Design review of a minibinder against a phasin domain-containing protein

The site on this target, a phasin domain-containing protein from Microbacteriaceae, posed a problem of mixed chemistry. Along a mostly helical surface, aliphatic and aromatic side chains alternated with small alanines and glycines, and polar and charged groups lay among them. A binder had to fit this uneven relief and cover nonpolar surface without stranding polar groups away from water. All structures here were computed, and every statement about binding was inferred from them without any measurement.

The target sequence was: MSNDISLFGGGGALTPPAQPLSAAVSRQLRRDLEQVQVGAHVAIAQVAARHQVQQAELASQTALRAAQEHAQSYLTATALSNTAALVSQAKSHAKVTPEAGPFLEAIVTGYVQGTVQRLNKGL

The starting design, a helical minibinder of 87 residues, was: MSEEKKEFIERIKEKFDEFFDENPELLEEMIELEAELAEDPDDEDFEEKKEEAQELKQEFMKKLFKLFGKLMKMVDEYLEEEEEEED

In silico complex, binder last:
């Protein structure tokens, strides 16, 4: 156990004062995660907009298409809620382990990218 | 170091590909059930379908957060191994 630099990073047991470097890294990570969440909002909203255009172009099955558009809108809102929950957990972990920052961004981004890709395909 | 870190990030992304590949039907079924619920709110099976849609949503959320917890553990283990190699 050669973990000297993270001795006070144990969250629930000890809550050390923010170190200048650790605090700066934590603030940068929070801003980065907020930007990922904003990007997810835009990307998911663009998926919903594209599906509405596609339905308008297909025109003739109004009731079924309206129902599918409502379902996709509901799933889009759910994806945004899930992204926000993941961002919140990532921020909490980053307070304990700031060095995890790039990996926490990769985790949230991976979910967002995978979700947008599947929603774009109607999956 | 930078290359090893990039390789680890790619492994994280692979876990999401696996997650979506293992659960493709959950999204399709959720879309179909929510569409059926919106099309016919007077359906005889409306409450049963509503419960099924909520169950699928809860199952997806449960699996998503289980994966997230696993990935967080992988990150912590990676950082511990990295410290052991830097003396």
């Amino acid at each position: 156990m050669s973990n000297d630099i993270s001795l006070f990073g144990g969250g629930g047991a000890l809550t050390p004062p923010a170190q200048p470097l650790s605090a700066a890294v934590s603030r940068q990570l929070r801003r980065d995660l907020e930007q990922v969440q904003v990007g997810a909002h835009v990307a998911i909203a663009q998926v919903a907009a594209r599906h509405q255009v596609q339905q308008a172009e297909l025109a003739s099955q109004t009731a079924l298409r309206a129902a599918q558009e409502h379902a996709q809108s509901y799933l889009t809102a759910t994806a945004l809620s899930n992204t926000a929950a993941l961002v919140s957990q990532a921020k909490s972990h980053a307070k304990v382990t700031p060095e995890a920052g790039p990996f926490l961004e990769a985790i949230v981004t991976g979910y967002v990218q995978g979700t947008v890709q599947r929603l774009n395909k109607g999956l | 170091m930078s290359e090893e870190k990039k390789e680890f990030i790619e492994r994280i992304k692979e876990k999401f590909d696996e997650f979506f590949d293992e659960n493709p039907e959950l999204l399709e079924e959720m879309i179909e059930l929510e569409a059926e619920l919106a099309e016919d709110p007077d359906d005889e099976d409306f409450e049963e379908k509503k419960e099924e849609a909520q169950e699928l949503k809860q199952e997806f959320m449960k699996k998503l957060f289980k994966l997230f917890g696993k990935l967080m553990k992988m990150v912590d283990e990676y950082l511990e191994e990295e410290e052991e190699e830097e003396d």

In the starting model, binder helix 1 ran along the target from F103 to R118, and helix 2 lay mainly against target A67 to L75. Helix 3 stretched from target Y74 past L86 and H93 to the region around F103.

The first candidate, K5V/E34Q/F65Y, scored below the starting design. Binder K5 had rested on target F103, E34 on target A71 and Y74, and F65 on target A85, L86 and Q89. The variant could not be placed reliably, and with a change in each helix, no single cause could be identified.

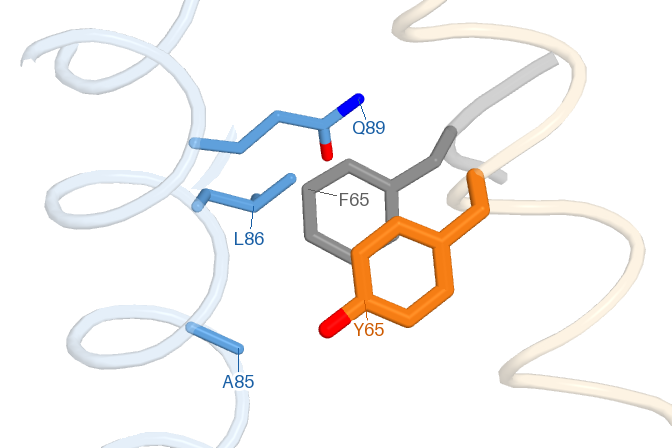
Binder change F65Y is shown beside target A85, L86 and Q89, with the old side chain in gray, the new one in orange and target residues in blue. These views use one predicted model apiece and draw its polar contacts as dashes; only those that persist from model to model count as bonds in the text.

F16H, in helix 1, was predicted to diminish binding. The phenylalanine had covered target I107, G110 and Y111, and the histidine variant had no dependable pose. A smaller, more polar ring probably suited this largely nonpolar patch poorly.

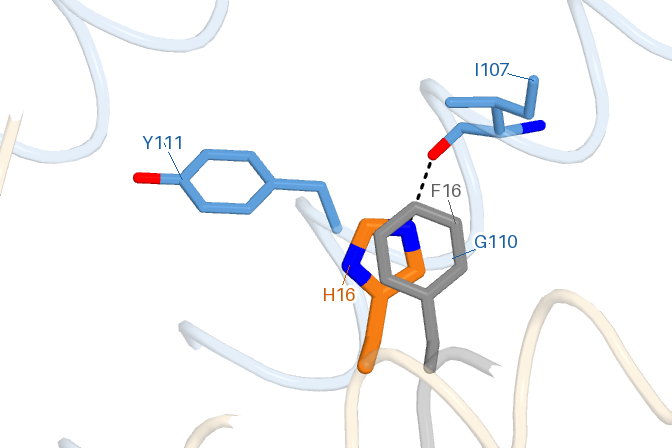
Binder change F16H is shown with target I107, G110 and Y111.

F8L/L64Q was expected to be a weaker binder. F8 in helix 1 had touched target F103, while L64 in helix 3 had sat among target N82, L86 and Y111. The new arrangement was uncertain, but either losing a ring or burying an amide could have been costly.

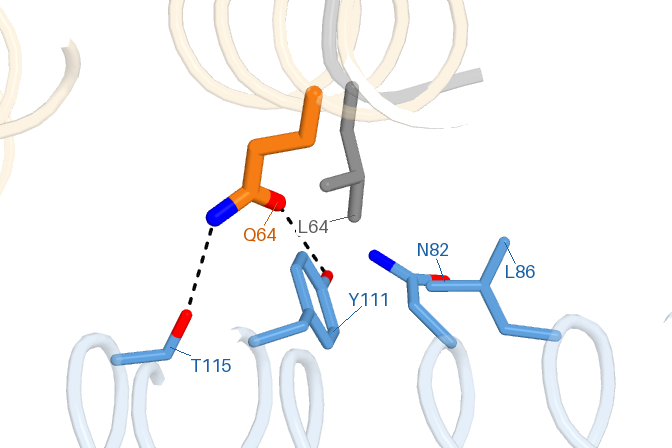
Binder change L64Q is shown among target N82, L86, Y111 and T115.

F8V/I9W scored below the starting design. Both helix 1 residues had met target F103, and I9 also reached target A106. Shrinking one while enlarging its neighbour may have spoiled the fit around the target's ring, although the model was too uncertain to show it.

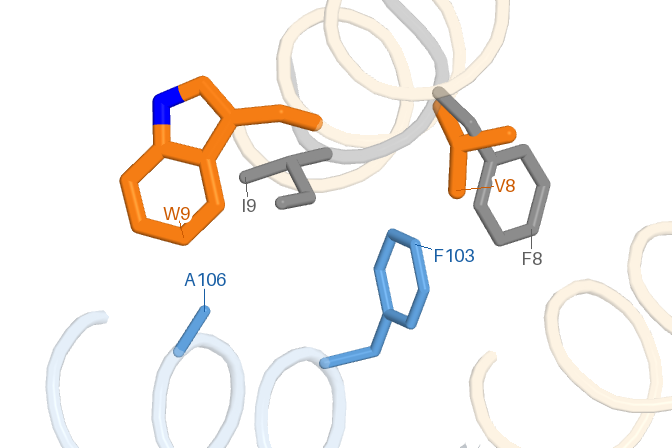
Binder changes F8V and I9W are shown near target F103 and A106.

For L27K/L64S, the prediction was weaker binding. L27 in helix 2 had leaned on target R118, where lysine would bring like charges together. Serine at binder position 64 would offer little to cover target L86 and Y111. Without a trustworthy pose, both explanations remained conjecture.

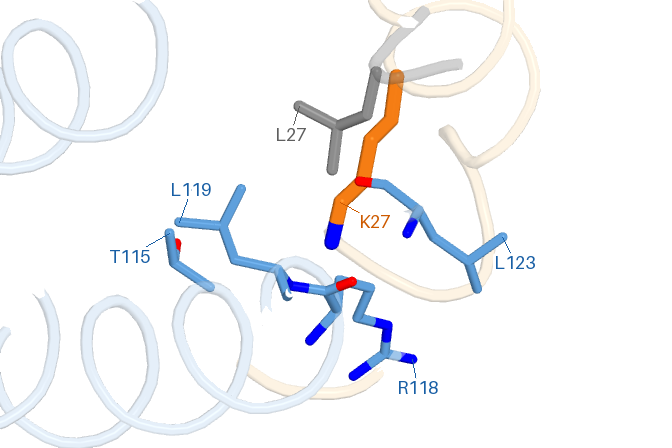
Binder change L27K is shown near target R118 and L123, with the variant laid onto the earlier design's pose.

I12H/F16D was predicted to diminish binding. Binder I12 had bridged target F103 and I107, one helical turn from F16. No clear placement emerged, and the likely difficulty was taking polar and charged groups out of water to face a nonpolar stretch.

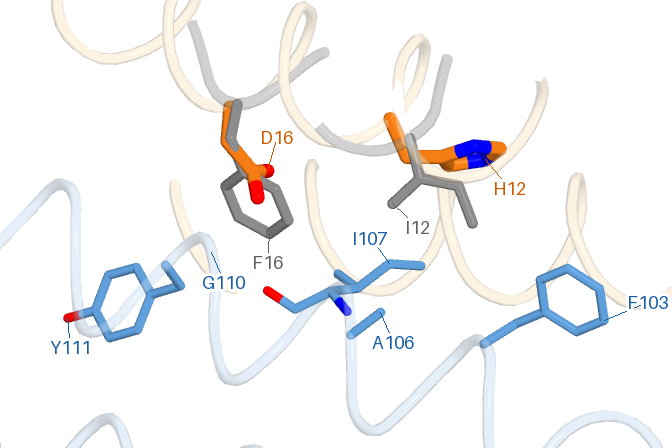
Binder changes I12H and F16D are shown along target F103, I107, G110 and Y111.

D21S/A35S scored about level with the starting design and was not kept. Binder D21 had formed a salt bridge with target R118, and A35 in helix 2 had touched target A67. Neither contact appeared essential, though the variant's own pose was unreliable.

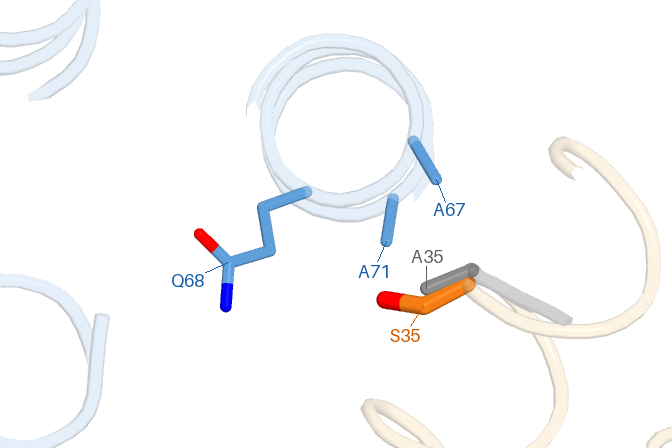
Binder change A35S is shown beside target A67, Q68 and A71.

D21Q/V75I left predicted binding essentially unchanged, and the starting design stayed. Binder Q21 only grazed target R118, giving up the salt bridge, while I75 in helix 3 kept target A100 and F103 and added I107. The effects may have cancelled, or both may have been small.

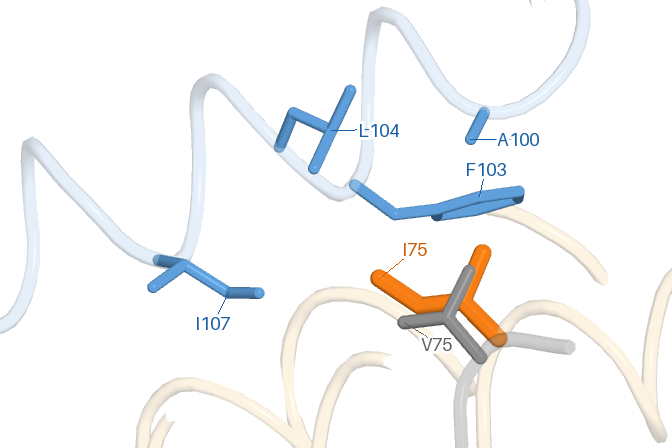
Binder change V75I is shown with target A100, F103, L104 and I107.

F20Q scored below the starting design. This helix 1 ring had spread over target Y111, G114, T115 and R118, and its replacement yielded no credible pose. Glycine leaves room on a helix surface for a flat ring, which a flexible, polar glutamine probably could not imitate.

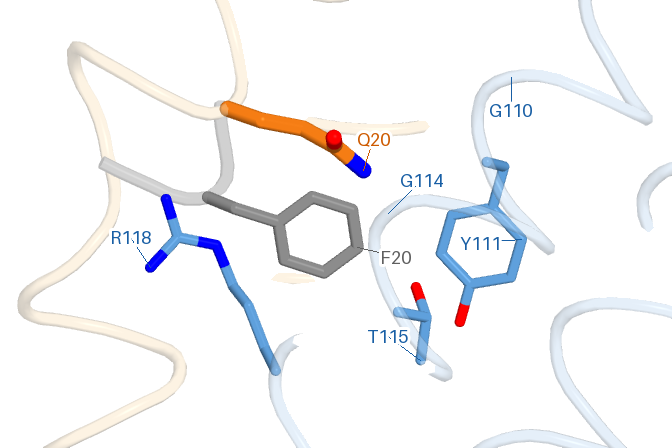
Binder change F20Q is shown against target Y111, G114, T115 and R118.

I31Y was predicted to boost binding greatly and became the running best. The isoleucine in helix 2 had touched only target L75. Tyrosine kept that contact and extended to target Q68, A71 and the loop residue L123. As the sole change, it earned the credit, most likely because its larger ring spanned surface that isoleucine could not reach.

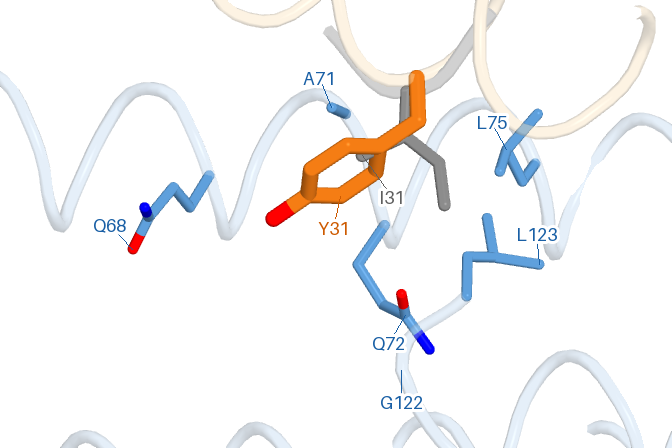
Binder change I31Y is shown with target Q68, A71, L75 and L123.

K13Y/M72L scored above the running best, and both changes were carried forward alongside Y31. In helix 1, K13 had made no lasting contact, whereas Y13 lay over target A106, T109 and G110, small residues that leave space for a ring. In helix 3, L72 kept the methionine's contact with target H93 but lost L104. The contacts suggested a gain from the tyrosine, but neither change was tested alone.

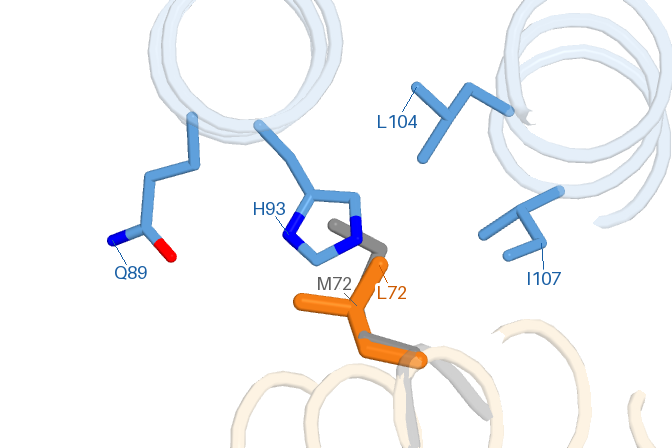
Binder change M72L is shown near target Q89, H93, L104 and I107.

E34D was expected to be a much weaker binder. The glutamate in helix 2 had hydrogen-bonded to target H70 and rested against A71 and Y74, of which aspartate kept only A71. Binder Y31 also lost target Q68 and A71, and binder L27 lost target L123, although binder K57 gained a hydrogen bond to target Y74. Since the charge was the same, shorter reach was the likely cause.

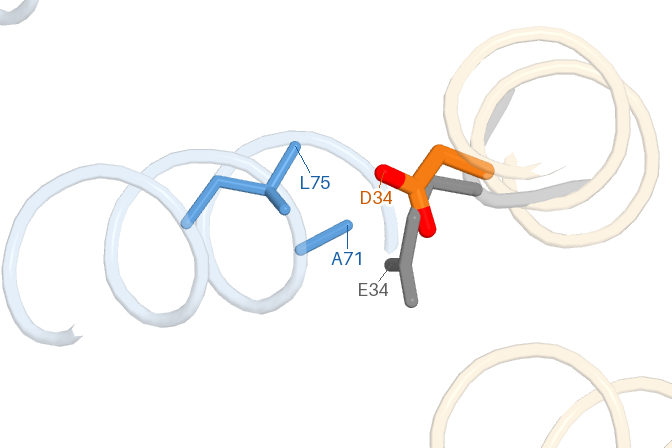
Binder change E34D is shown with target A71 and L75, with the old binder laid onto the new pose.

F16V/F68T scored far below the running best. Binder F16 had covered target I107, G110 and Y111, and F68 in helix 3 had sat among target L86, Q89, A90 and I107. Neither replacement held a steady contact, and the binder shifted, losing contacts with target T109 and L123 and the hydrogen bond to H70. Two short, branched side chains apparently could not fill the space of two rings.

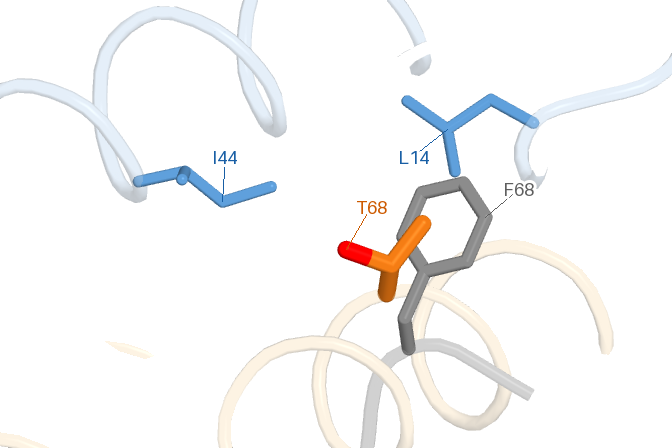
Binder change F68T is shown with target L14 and I44, with the old binder laid onto the new pose.

F20I was predicted to diminish binding sharply. Without the ring over target Y111, G114, T115 and R118, the binder could not be placed with confidence. Together with F20Q, this suggested that the position needed the size or flatness of phenylalanine as well as its hydrophobicity.

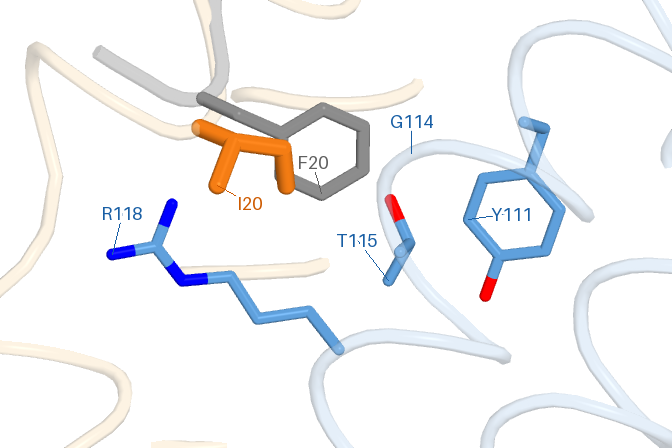
Binder change F20I is shown against target Y111, G114, T115 and R118.

F16M/D17E/A53L was expected to be a stronger binder and became the running best. Binder M16 kept target G110 and Y111 while giving up I107. Binder D17 had scarcely reached target R118, but the longer E17 formed a salt bridge with it. In helix 3, L53 met target Y74 where alanine had had no steady partner, and binder E28 also gained a contact with target L123. The credit could not be divided, though methionine was evidently tolerated at position 16, perhaps because it is both long and nonpolar.

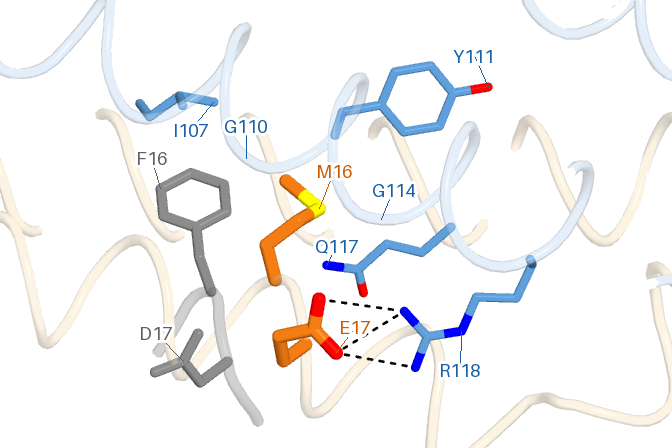
Binder changes F16M and D17E are shown with target I107, G110, Y111 and R118.

M30F/L53Y scored far below the running best. F30 in helix 2 added target Y74 to the existing L75 contact, and binder Y53 stayed on Y74. However, binder E34 lost Y74, and binder L27 and E28 both lost target L123, with L27 now touching R118. Two new rings around one target tyrosine may have crowded their neighbours out of place.

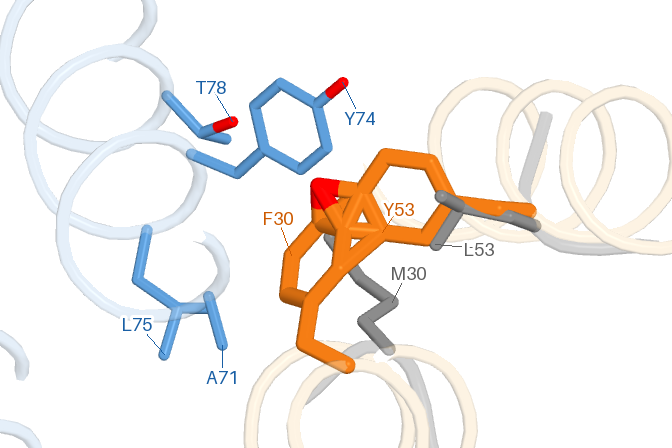
Binder changes M30F and L53Y are shown around target A71, Y74, L75 and T78.

With I12L/L71M/L79F, predicted binding fell. Binder L12 kept target F103 and I107 but lost A106, and binder M71 stayed on I107. F79 in helix 3 added target T97 to E99, A100 and F103. Elsewhere, binder L53 left target Y74 and binder V75 left target A100. These losses may have outweighed the gain, but no one change could be blamed.

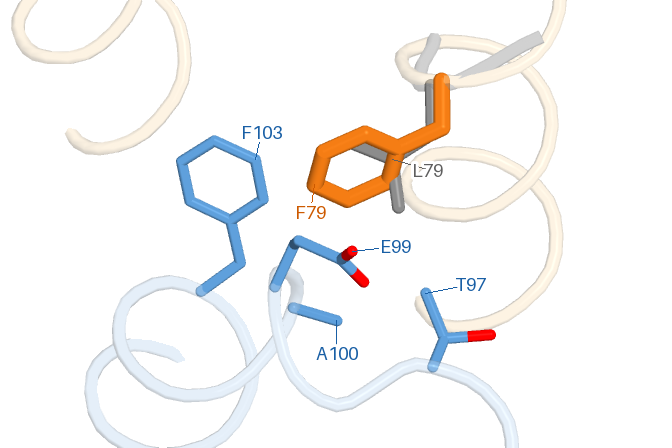
Binder change L79F is shown beside target T97, E99, A100 and F103.

E34V scored about the same as the running best and was not adopted. Valine touched target H70, A71 and Y74 just as glutamate had, although binder E28 lost target L123. Charge therefore seemed dispensable here. Because valine is also short, length alone could not explain E34D, and keeping some nonpolar surface against these target residues seemed to matter more.

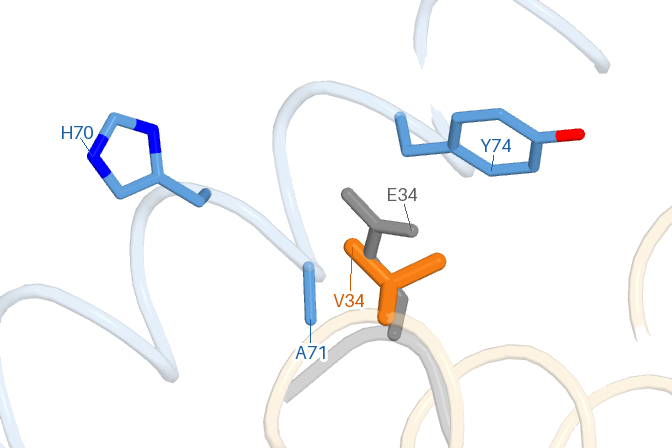
Binder change E34V is shown with target H70, A71 and Y74.

F68Q/L72T was expected to be a far weaker binder. Binder F68 had contacted target L86, Q89, A90 and I107, and binder L72 had rested on target H93. The variant had no reliable pose, plausibly because two polar replacements removed much of the nonpolar face of helix 3.

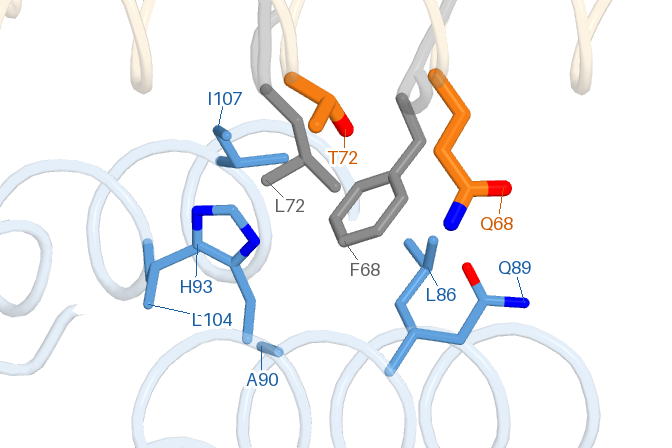
Binder changes F68Q and L72T are shown near target L86, Q89, H93 and I107, with the variant laid onto the earlier design's pose.

The best design overall carried K13Y/F16M/D17E/I31Y/A53L/M72L. It scored far above the start, and its interface was predicted with confidence.

Its sequence was: MSEEKKEFIERIYEKMEEFFDENPELLEEMYELEAELAEDPDDEDFEEKKEELQELKQEFMKKLFKLFGKLLKMVDEYLEEEEEEED

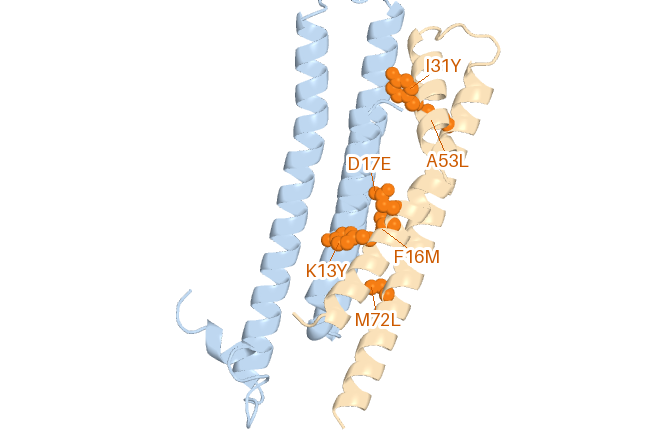
The final complex is shown with the target in pale blue, the binder in pale orange and the side chains that differ from the start as orange spheres.

The predictions favored a broad nonpolar face with aromatic rings at particular positions. The clearest cases were binder Y31, reaching from target A71 and L75 to L123, and binder F20, lying over target Y111 and G114. Position 16 suited a sizeable nonpolar side chain, either phenylalanine or methionine, while position 34 accepted glutamate or valine against target H70, A71 and Y74. Evidence from combined changes, which was less direct, favored keeping binder L64 and F68 against target L86 and retaining F8, I9 and I12 around target F103. It also supported binder Y13 over target A106 to G110, binder L53 against target Y74, and binder E17 paired with target R118.

The predictions went against glutamine or isoleucine at binder position 20, histidine at 16 and aspartate at 34. They also disfavored combinations that put small or polar residues at 16, 64 or 68, or rings at both 30 and 53. Added bulk was favored where it reached uncovered target surface and left the neighbouring contacts in place.